Scientist: The target is a bacterial GIY-YIG domain-containing protein: MAAKSKPAGKKDKSAPWMLYLLRCTDLSLYTGITNNLARRFQMHQNGKASRYTRTRRPVELCYSEICGSRAQALVRECAVKAYSREKKEKLILAPQHRPASPATARTPSF

The starting nanobody, numbered sequentially along its chain: DVQLQASGGGSVQAGGSLRLSCVASQNVSSFLYVGWYRQVPGSQRERVALIQGGYIDYAGSVEGRFTISRDNAKNSIYLQMNNLKPEDSAVYYCRAIVDGPYWGQGTQVTVSS

The two are predicted to dock like this:
Amino acid sequence: MAAKSKPAGKKDKSAPWMLYLLRCTDLSLYTGITNNLARRFQMHQNGKASRYTRTRRPVELCYSEICGSRAQALVRECAVKAYSREKKEKLILAPQHRPASPATARTPSF
Amino acid sequence: DVQLQASGGGSVQAGGSLRLSCVASQNVSSFLYVGWYRQVPGSQRERVALIQGGYIDYAGSVEGRFTISRDNAKNSIYLQMNNLKPEDSAVYYCRAIVDGPYWGQGTQVTVSS
């Protein structure tokens, strides 16, 4: 599938990029990144975000985390896509969540 | 950070009702996801009910008996539980997603036969 509808739905450069997981109606998990989660999620529910989720609606937003830059989000997306299903399920249910990026959320101002 | 405080659990006879409350530390109208989960010892938490973007869904085992709702004025999320059964006994947790997932501390529900 060509990438024409993939990540390019958002242009808000000032907002942090986030990683999110959707649980689809067939119980599969979809991993994505965006800098506007509310809008991207609504696009998924309206069938305008990806071919994969369009045919598997309704979808549930079951997880999100702040990544920071688009580059940081891409790195995180690759890591999470490589997780086993069991590891993704544990991520979704973790009792307390903080962004997974080791250093970025606490970088002091210079 | 969002803090969630769940309450309203207790003991009740089968067929009875309870209403769980979850008070948030910030405006619940900004939450993309609100839900209730439950857990019995030795099992994973299971989703019972959710609200997201005007969409509401329930686990099949509670559909028709439980109602999730949100009150933006009180920064609260509720779970009305009617016609309770012994198998509904569990610790109930509220959950919200804003910039990440947040969990309440849980409230025990015990239904005796």
């Amino acid at each position: 599938m060509a990438a024409k509808s993939k990540p390019a739905g958002k242009k808000d450069k000032s907002a942090p990029w986030m990683l999110y997981l959707l649980r689809c109606t067939d119980l599969s998990l979809y991993t994505g990144i965006t800098n506007n989660l509310a809008r991207r999620f609504q696009m998924h529910q309206n069938g305008k975000a990806s071919r994969y989720t369009r045919t598997r609606r309704p979808v549930e937003l079951c997880y999100s985390e702040i990544c920071g830059s688009r580059a940081q989000a891409l790195v995180r997306e690759c890591a999470v896509k490589a997780y086993s299903r069991e590891k993704k399920e544990k991520l979704i249910l973790a009792p307390q969540h903080r962004p997974a990026s080791p250093a970025t959320a606490r970088t002091p101002s210079f | 950070d969002v803090q969630l405080q769940a309450s309203g659990g207790g003991s009740v006879q089968a067929g009875g009702s309870l209403r769980l409350s979850c008070v948030a530390s910030q405006n619940v109208s900004s939450f993309l996801y609100v839900g209730w989960y439950r857990q019995v010892p030795g099992s994973q938490r299971e989703r019972v009910a959710l609200i997201q973007g005007g969409y509401i869904d329930y686990a099949g085992s509670v559909e028709g008996r439980f109602t999730i709702s949100r009150d933006n004025a009180k920064n609260s999320i509720y779970l009305q539980m009617n016609n309770l059964k012994p198998e509904d006994s569990a610790v109930y947790y509220c959950r919200a997603i804003v910039d990440g997932p947040y969990w309440g501390q849980g409230t025990q529900v015990t239904v005796s036969s």

All structures here are computed, as is every judgment of whether an edit raises, lowers or preserves binding.

Give me a call on V98L: keep, cut, or indifferent?

Colleague: Keep; predicted binding improves, making this the working design. In CDR3, Val98 only grazes target Met18 and Ser64. Leucine grazes those and target Leu37 too. Its longer hydrophobic reach may help, though such light contacts are a thin explanation.

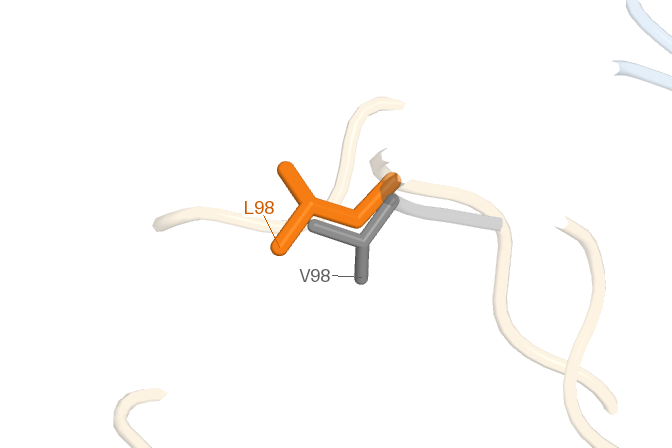
V98L, with the old side chain gray and the new one orange; target residues, blue in these close-ups, are too distant to appear here. Here and below, any dashes link polar atoms that lie close in one sampled model; the text follows the consensus of the predictions, so the two can differ.

Scientist: Should I prioritize L50R when choosing which binders to make?

Colleague: No; predicted binding falls sharply. Leu50 in CDR2 rests against target Glu60, and arginine adds a salt bridge to it. But binder Arg47 already pairs with that glutamate, so another bulky cation may crowd the site.

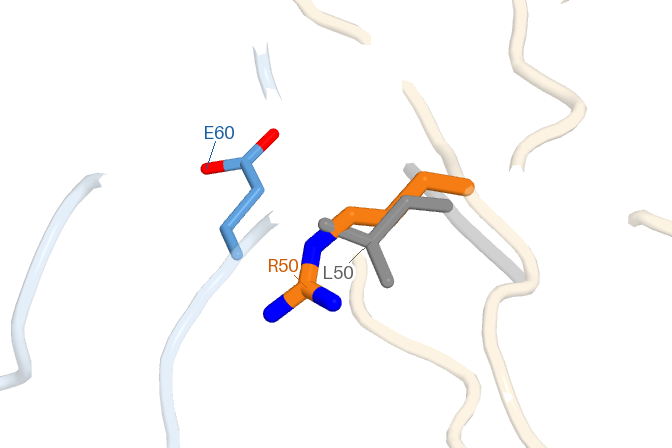
L50R beside target Glu60.

Scientist: Suppose Q52L were introduced. What would happen to binding?

Colleague: It would probably weaken greatly, and no reliable complex emerges. Gln52 in CDR2 lies against target Phe41 and Glu60 and hydrogen-bonds to the backbone of Val59 and Leu61. Leucine cannot make those bonds, which likely explains the loss.

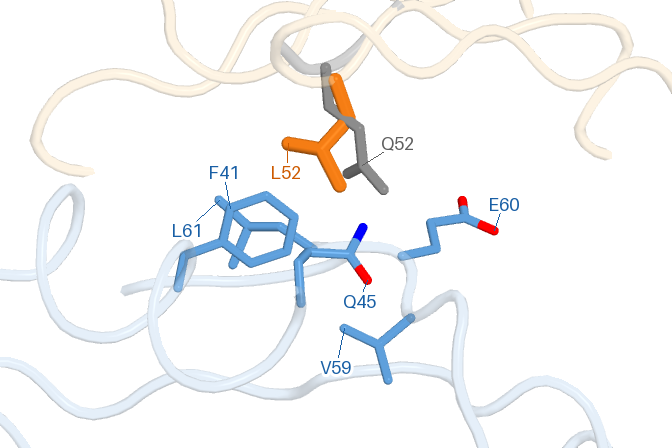
Q52L laid onto the earlier pose, near target Phe41, Val59, Glu60 and Leu61.

Scientist: What's your call on Y33D?

Colleague: Cut; predicted binding is far worse, with no dependable pose. Tyr33 in CDR1 packs against target Glu60 and Leu61 and hydrogen-bonds to the glutamate. Aspartate removes the ring and would presumably repel Glu60.

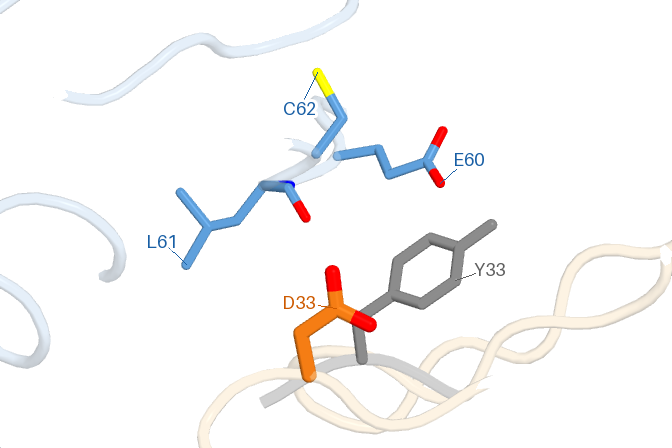
Y33D near target Glu60, Leu61 and Cys62.

Scientist: Does D99G deserve priority?

Colleague: Not particularly; predicted binding is about the same, so Asp99 stays. This CDR3 aspartate touches target Ile66. Glycine gives that up and makes a backbone hydrogen bond to target Ser64, while binder Gly100 loses its own. It looks like an even trade.

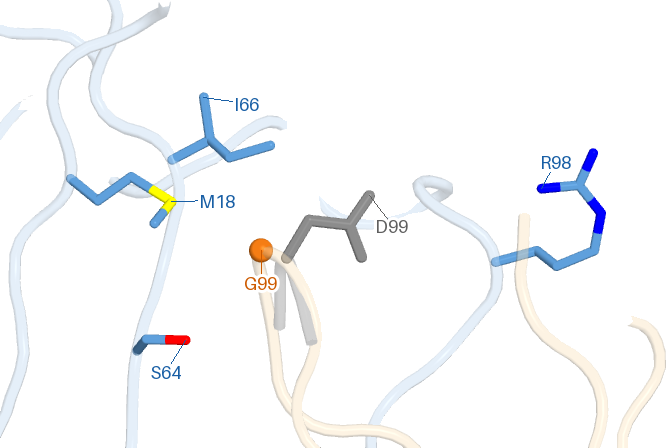
D99G near target Met18, Ser64 and Ile66.

Scientist: What would P101T do?

Colleague: It would likely improve binding, and it joins the working design. Pro101 in CDR3 packs against target Tyr63. Threonine retains that contact and hydrogen-bonds to the target's Ser64 backbone through both main chain and side chain. Proline has neither a backbone NH nor a hydroxyl, so these bonds plausibly drive the gain.

Elsewhere, binder Gln52 settles against target Leu61, and binder Ile97 against Tyr63. Binder Tyr33 loses its bond to Glu60, and binder Tyr55 leaves target Pro58.

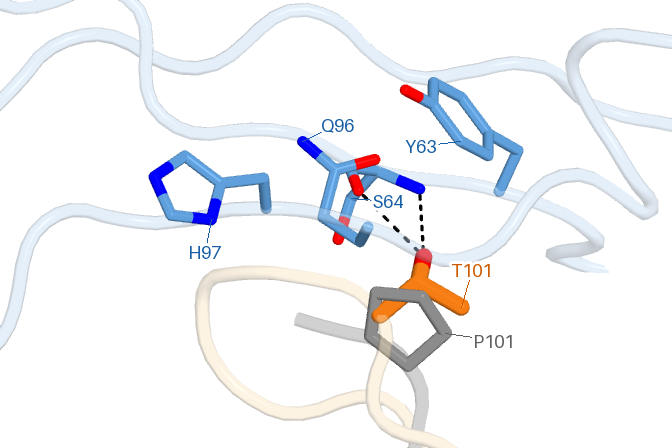
P101T beside target Tyr63 and Ser64.

Scientist: Keep or cut T101S?

Colleague: Cut; modelled binding worsens. Serine preserves the bonds to target Ser64 but loses the Tyr63 contact, suggesting that threonine's methyl group matters. Binder Tyr33 regains its bond to target Glu60, while binder Gln52 stops packing against Leu61.

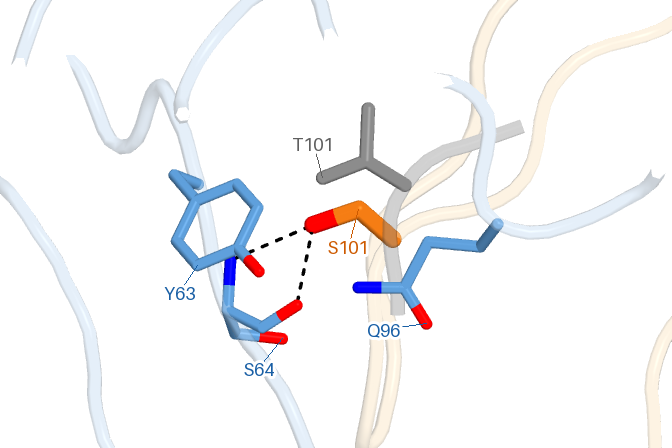
T101S beside target Tyr63 and Ser64.

Scientist: Should Y102W be high on my list?

Colleague: No; expected binding falls. Neither tyrosine nor tryptophan at this CDR3 position holds a steady target contact. Binder Asp99 gains contact with target Met18, and binder Gln52 loses its packing against Leu61. The larger ring may shift the loop, but the contacts don't settle it.

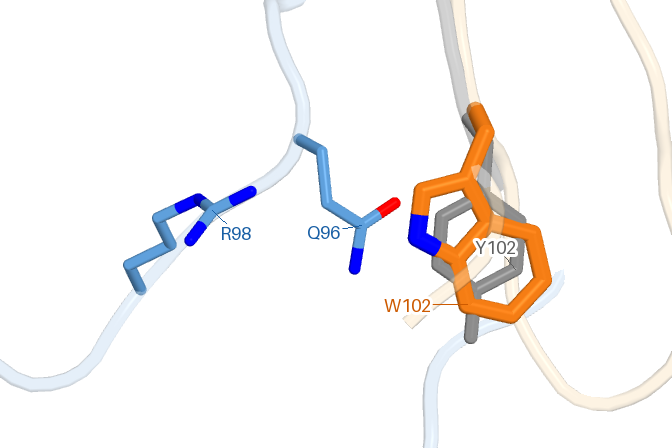
Y102W near target Gln96 and Arg98.

Scientist: Suppose we introduce T101G?

Colleague: Binding would probably weaken severely. Glycine merely brushes target Ser64 and Gln96, losing threonine's hydrogen bonds and its Tyr63 contact. The other contacts that shifted with P101T also revert. Alongside serine's smaller loss, this suggests that both the bonding and the packing count.

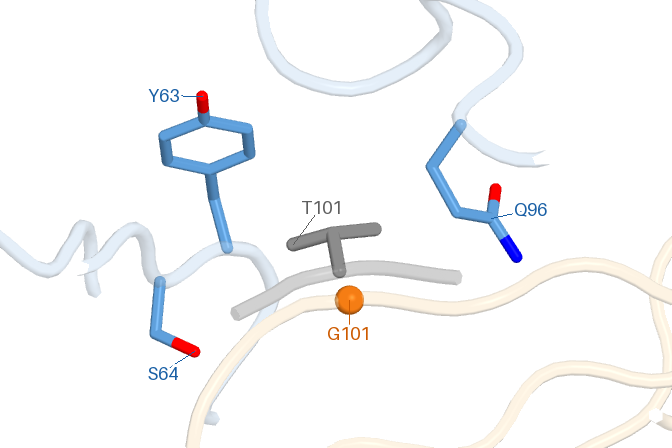
T101G near target Tyr63, Ser64 and Gln96.

Scientist: Your verdict on I97E?

Colleague: Cut; predicted binding drops steeply, and no convincing pose remains. Ile97 in CDR3 sits against target Leu61, Cys62 and Tyr63. Glutamate would put a charge on that largely nonpolar patch, probably shedding water without finding a partner.

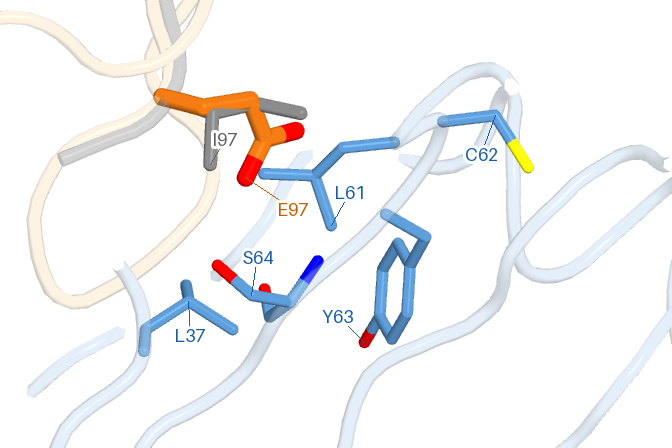
I97E laid onto the earlier pose, near target Leu61, Cys62 and Tyr63.

Scientist: Would you prioritize Y102P?

Colleague: No; expected binding is far lower, and the complex cannot be placed reliably. Binder Tyr102 has no steady target contact to lose. Proline removes the ring and constrains the backbone, which may distort CDR3 between Thr101 and Trp103, both of which touch the target.

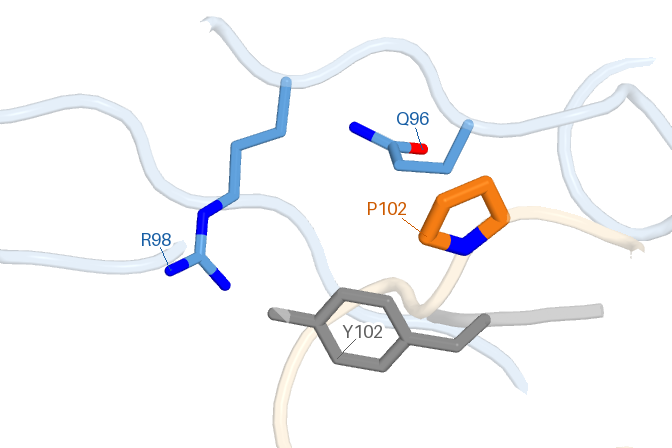
Y102P laid onto the earlier pose, near target Gln96 and Arg98.

Scientist: What would happen with Y33F?

Colleague: Probably little change in binding, so tyrosine stays. Binder Tyr33 now leans on target Glu60 without a hydrogen bond, and phenylalanine lightly touches Glu60 and Leu61. The hydroxyl seems dispensable.

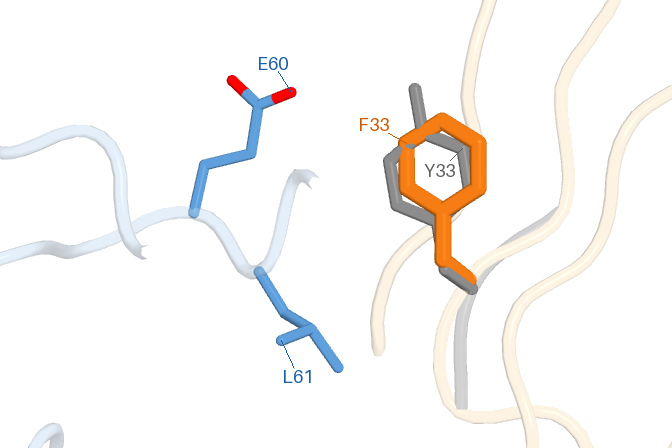
Y33F beside target Glu60 and Leu61.

Scientist: Keep, cut, or indifferent on D99M?

Colleague: Indifferent; predicted binding is flat, and Asp99 remains. Methionine keeps the contact with target Ile66, reaches Pro16 and Met18, and adds a backbone bond to Ser64. With glycine also neutral, this side chain seems to matter little, however many neighbors it touches.

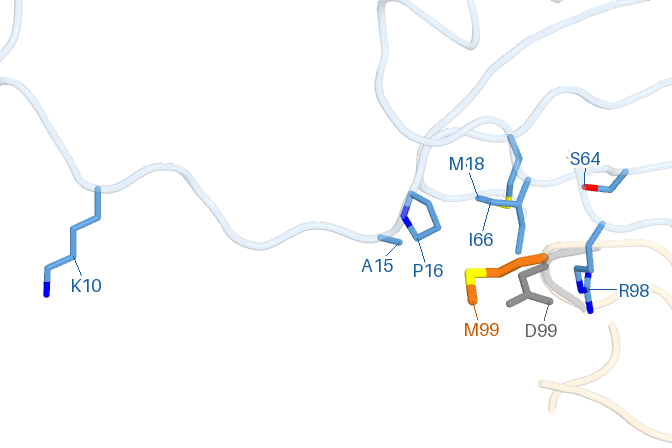
D99M among target Pro16, Met18, Ser64 and Ile66.

Scientist: Is Y102L one to prioritize?

Colleague: No; modelled binding falls a long way. Leucine skims target Gln96, and binder Asp99 picks up target Met18, which doesn't explain the loss. Since tryptophan costs less than leucine or proline, an aromatic ring may support the loop, with tyrosine fitting best.

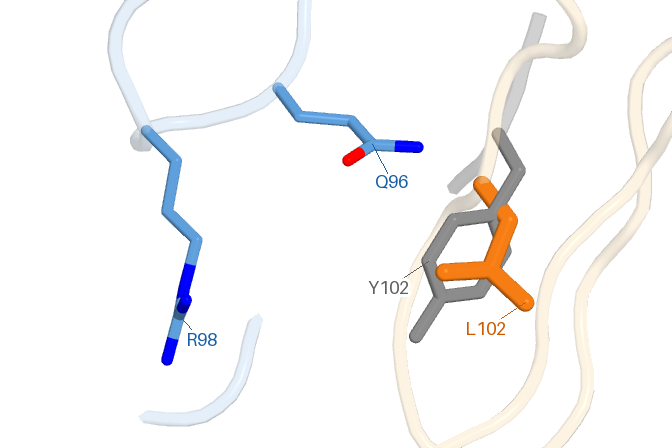
Y102L near target Gln96 and Arg98.

Scientist: Suppose Y33R went in?

Colleague: Binding would likely be much weaker. Arginine touches target Glu60, as tyrosine does, and adds a salt bridge. As at binder position 50, the extra charge pair comes with a loss. Both charges fare badly at 33, suggesting a preference for an uncharged residue.

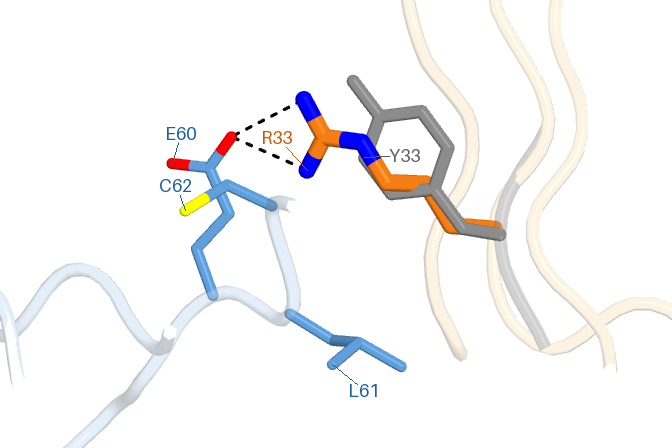
Y33R near target Glu60, Leu61 and Cys62.

Scientist: Give me a call on Y55R.

Colleague: Keep; predicted binding improves, and the working design now carries it. Neither Tyr55 nor Arg55 in CDR2 touches the target steadily, so contacts don't explain the gain. Longer-range electrostatics or an effect on the loop is possible.

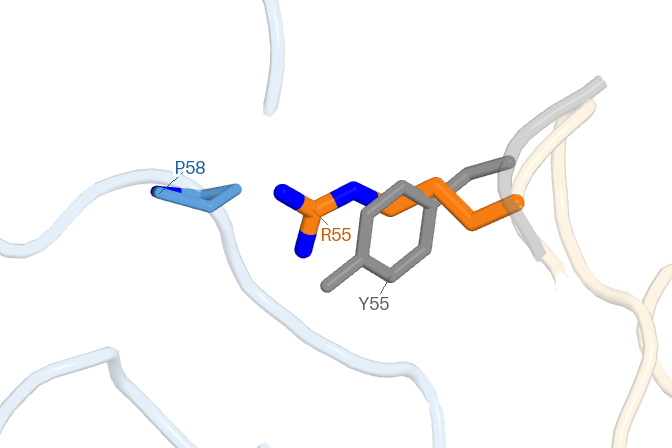
Y55R near target Pro58.

Scientist: Should I give Y33I priority?

Colleague: No; expected binding falls. Tyr33 by now only brushes target Glu60 and Leu61, whereas isoleucine packs against Leu61. Binder Gln52 loses its own packing there and gains a bond to the target's Val59 backbone. Given phenylalanine's result, a flat ring may fit beside Gln52 better than a branched chain.

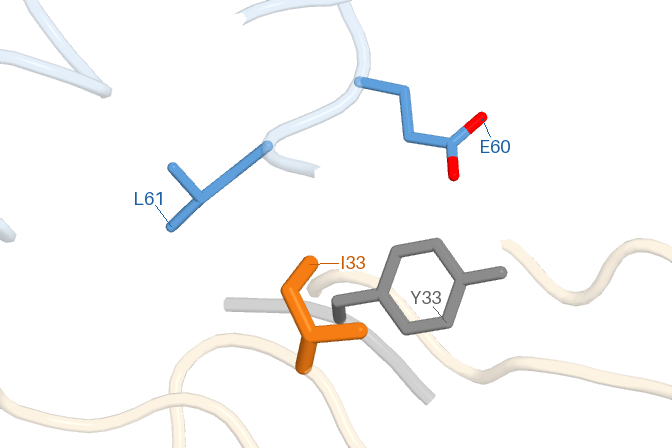
Y33I beside target Glu60 and Leu61.

Scientist: What would L98Y do to binding?

Colleague: Probably very little, so leucine stays. Both residues just graze target Leu37, though with tyrosine, binder Gly100 loses its backbone bond to target Ser64. There seems to be room for a ring but no reward for it.

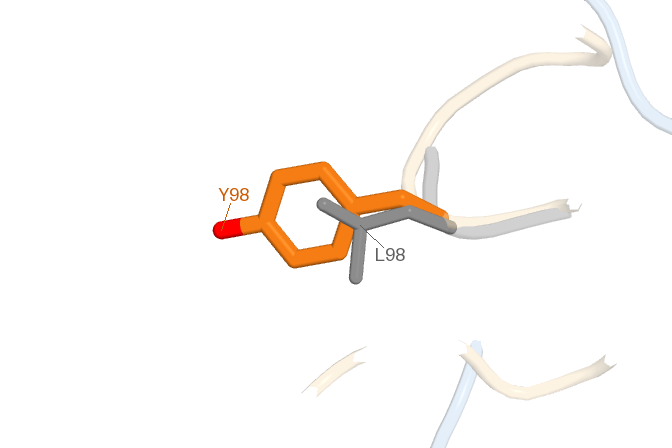
L98Y, with no target residue close enough to be drawn.

Scientist: And your call on R95N?

Colleague: Cut; predicted binding is far worse, with no trustworthy pose. Arg95 in CDR3 hydrogen-bonds to the backbone of target Cys62 and Ile92. Asparagine can donate hydrogen bonds too, but is probably too short to span those sites.

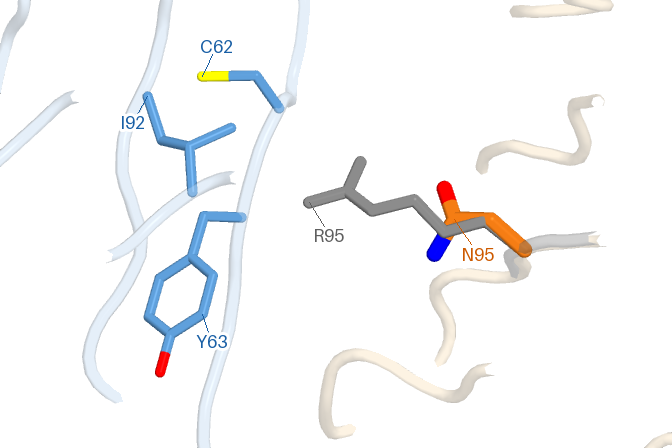
R95N laid onto the earlier pose, near target Cys62, Tyr63 and Ile92.

Scientist: Which design comes out best overall?

Colleague: The one carrying V98L/P101T/Y55R. It is predicted to bind far better than the start, with a confidently modelled interface: DVQLQASGGGSVQAGGSLRLSCVASQNVSSFLYVGWYRQVPGSQRERVALIQGGRIDYAGSVEGRFTISRDNAKNSIYLQMNNLKPEDSAVYYCRAILDGTYWGQGTQVTVSS

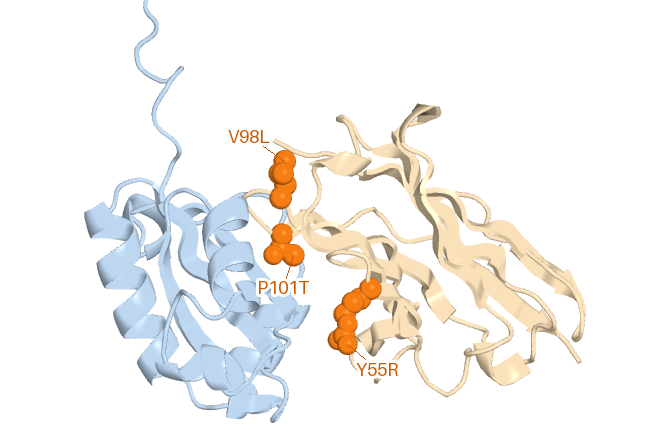
The final complex, with the target pale blue, the binder pale orange and the changed side chains as orange spheres.

Scientist: What does this target want from a binder?

Colleague: The predictions favor a binder that follows the target strand from Glu60 to Ile66, combining backbone hydrogen bonds with nonpolar packing. Binder Gln52 offers an amide to the target's Leu61 backbone, and Arg95 offers a long donor to Cys62 and Ile92. Hydrophobic Ile97 covers target Leu61 through Tyr63, while Thr101 bonds to Ser64 and packs against Tyr63.

Around these, binder Leu32 meets target Leu37, Ala38 and Leu61. Framework Tyr37, Gln44, Arg45 and Trp103 cover target Leu93 through Pro95, and Arg47 pairs with Glu60. These positions go unedited, so their importance is inferred from contacts alone.

The predictions also favor tyrosine or phenylalanine at binder position 33, leucine or tyrosine at 98, arginine at 55 and tyrosine at 102, despite little direct contact. Position 99 is tolerant. They argue against charge at 33 or 97, arginine at 50, leucine at 52, and shortening Arg95 or Thr101. An added salt bridge or extra packing does not by itself mean better predicted binding.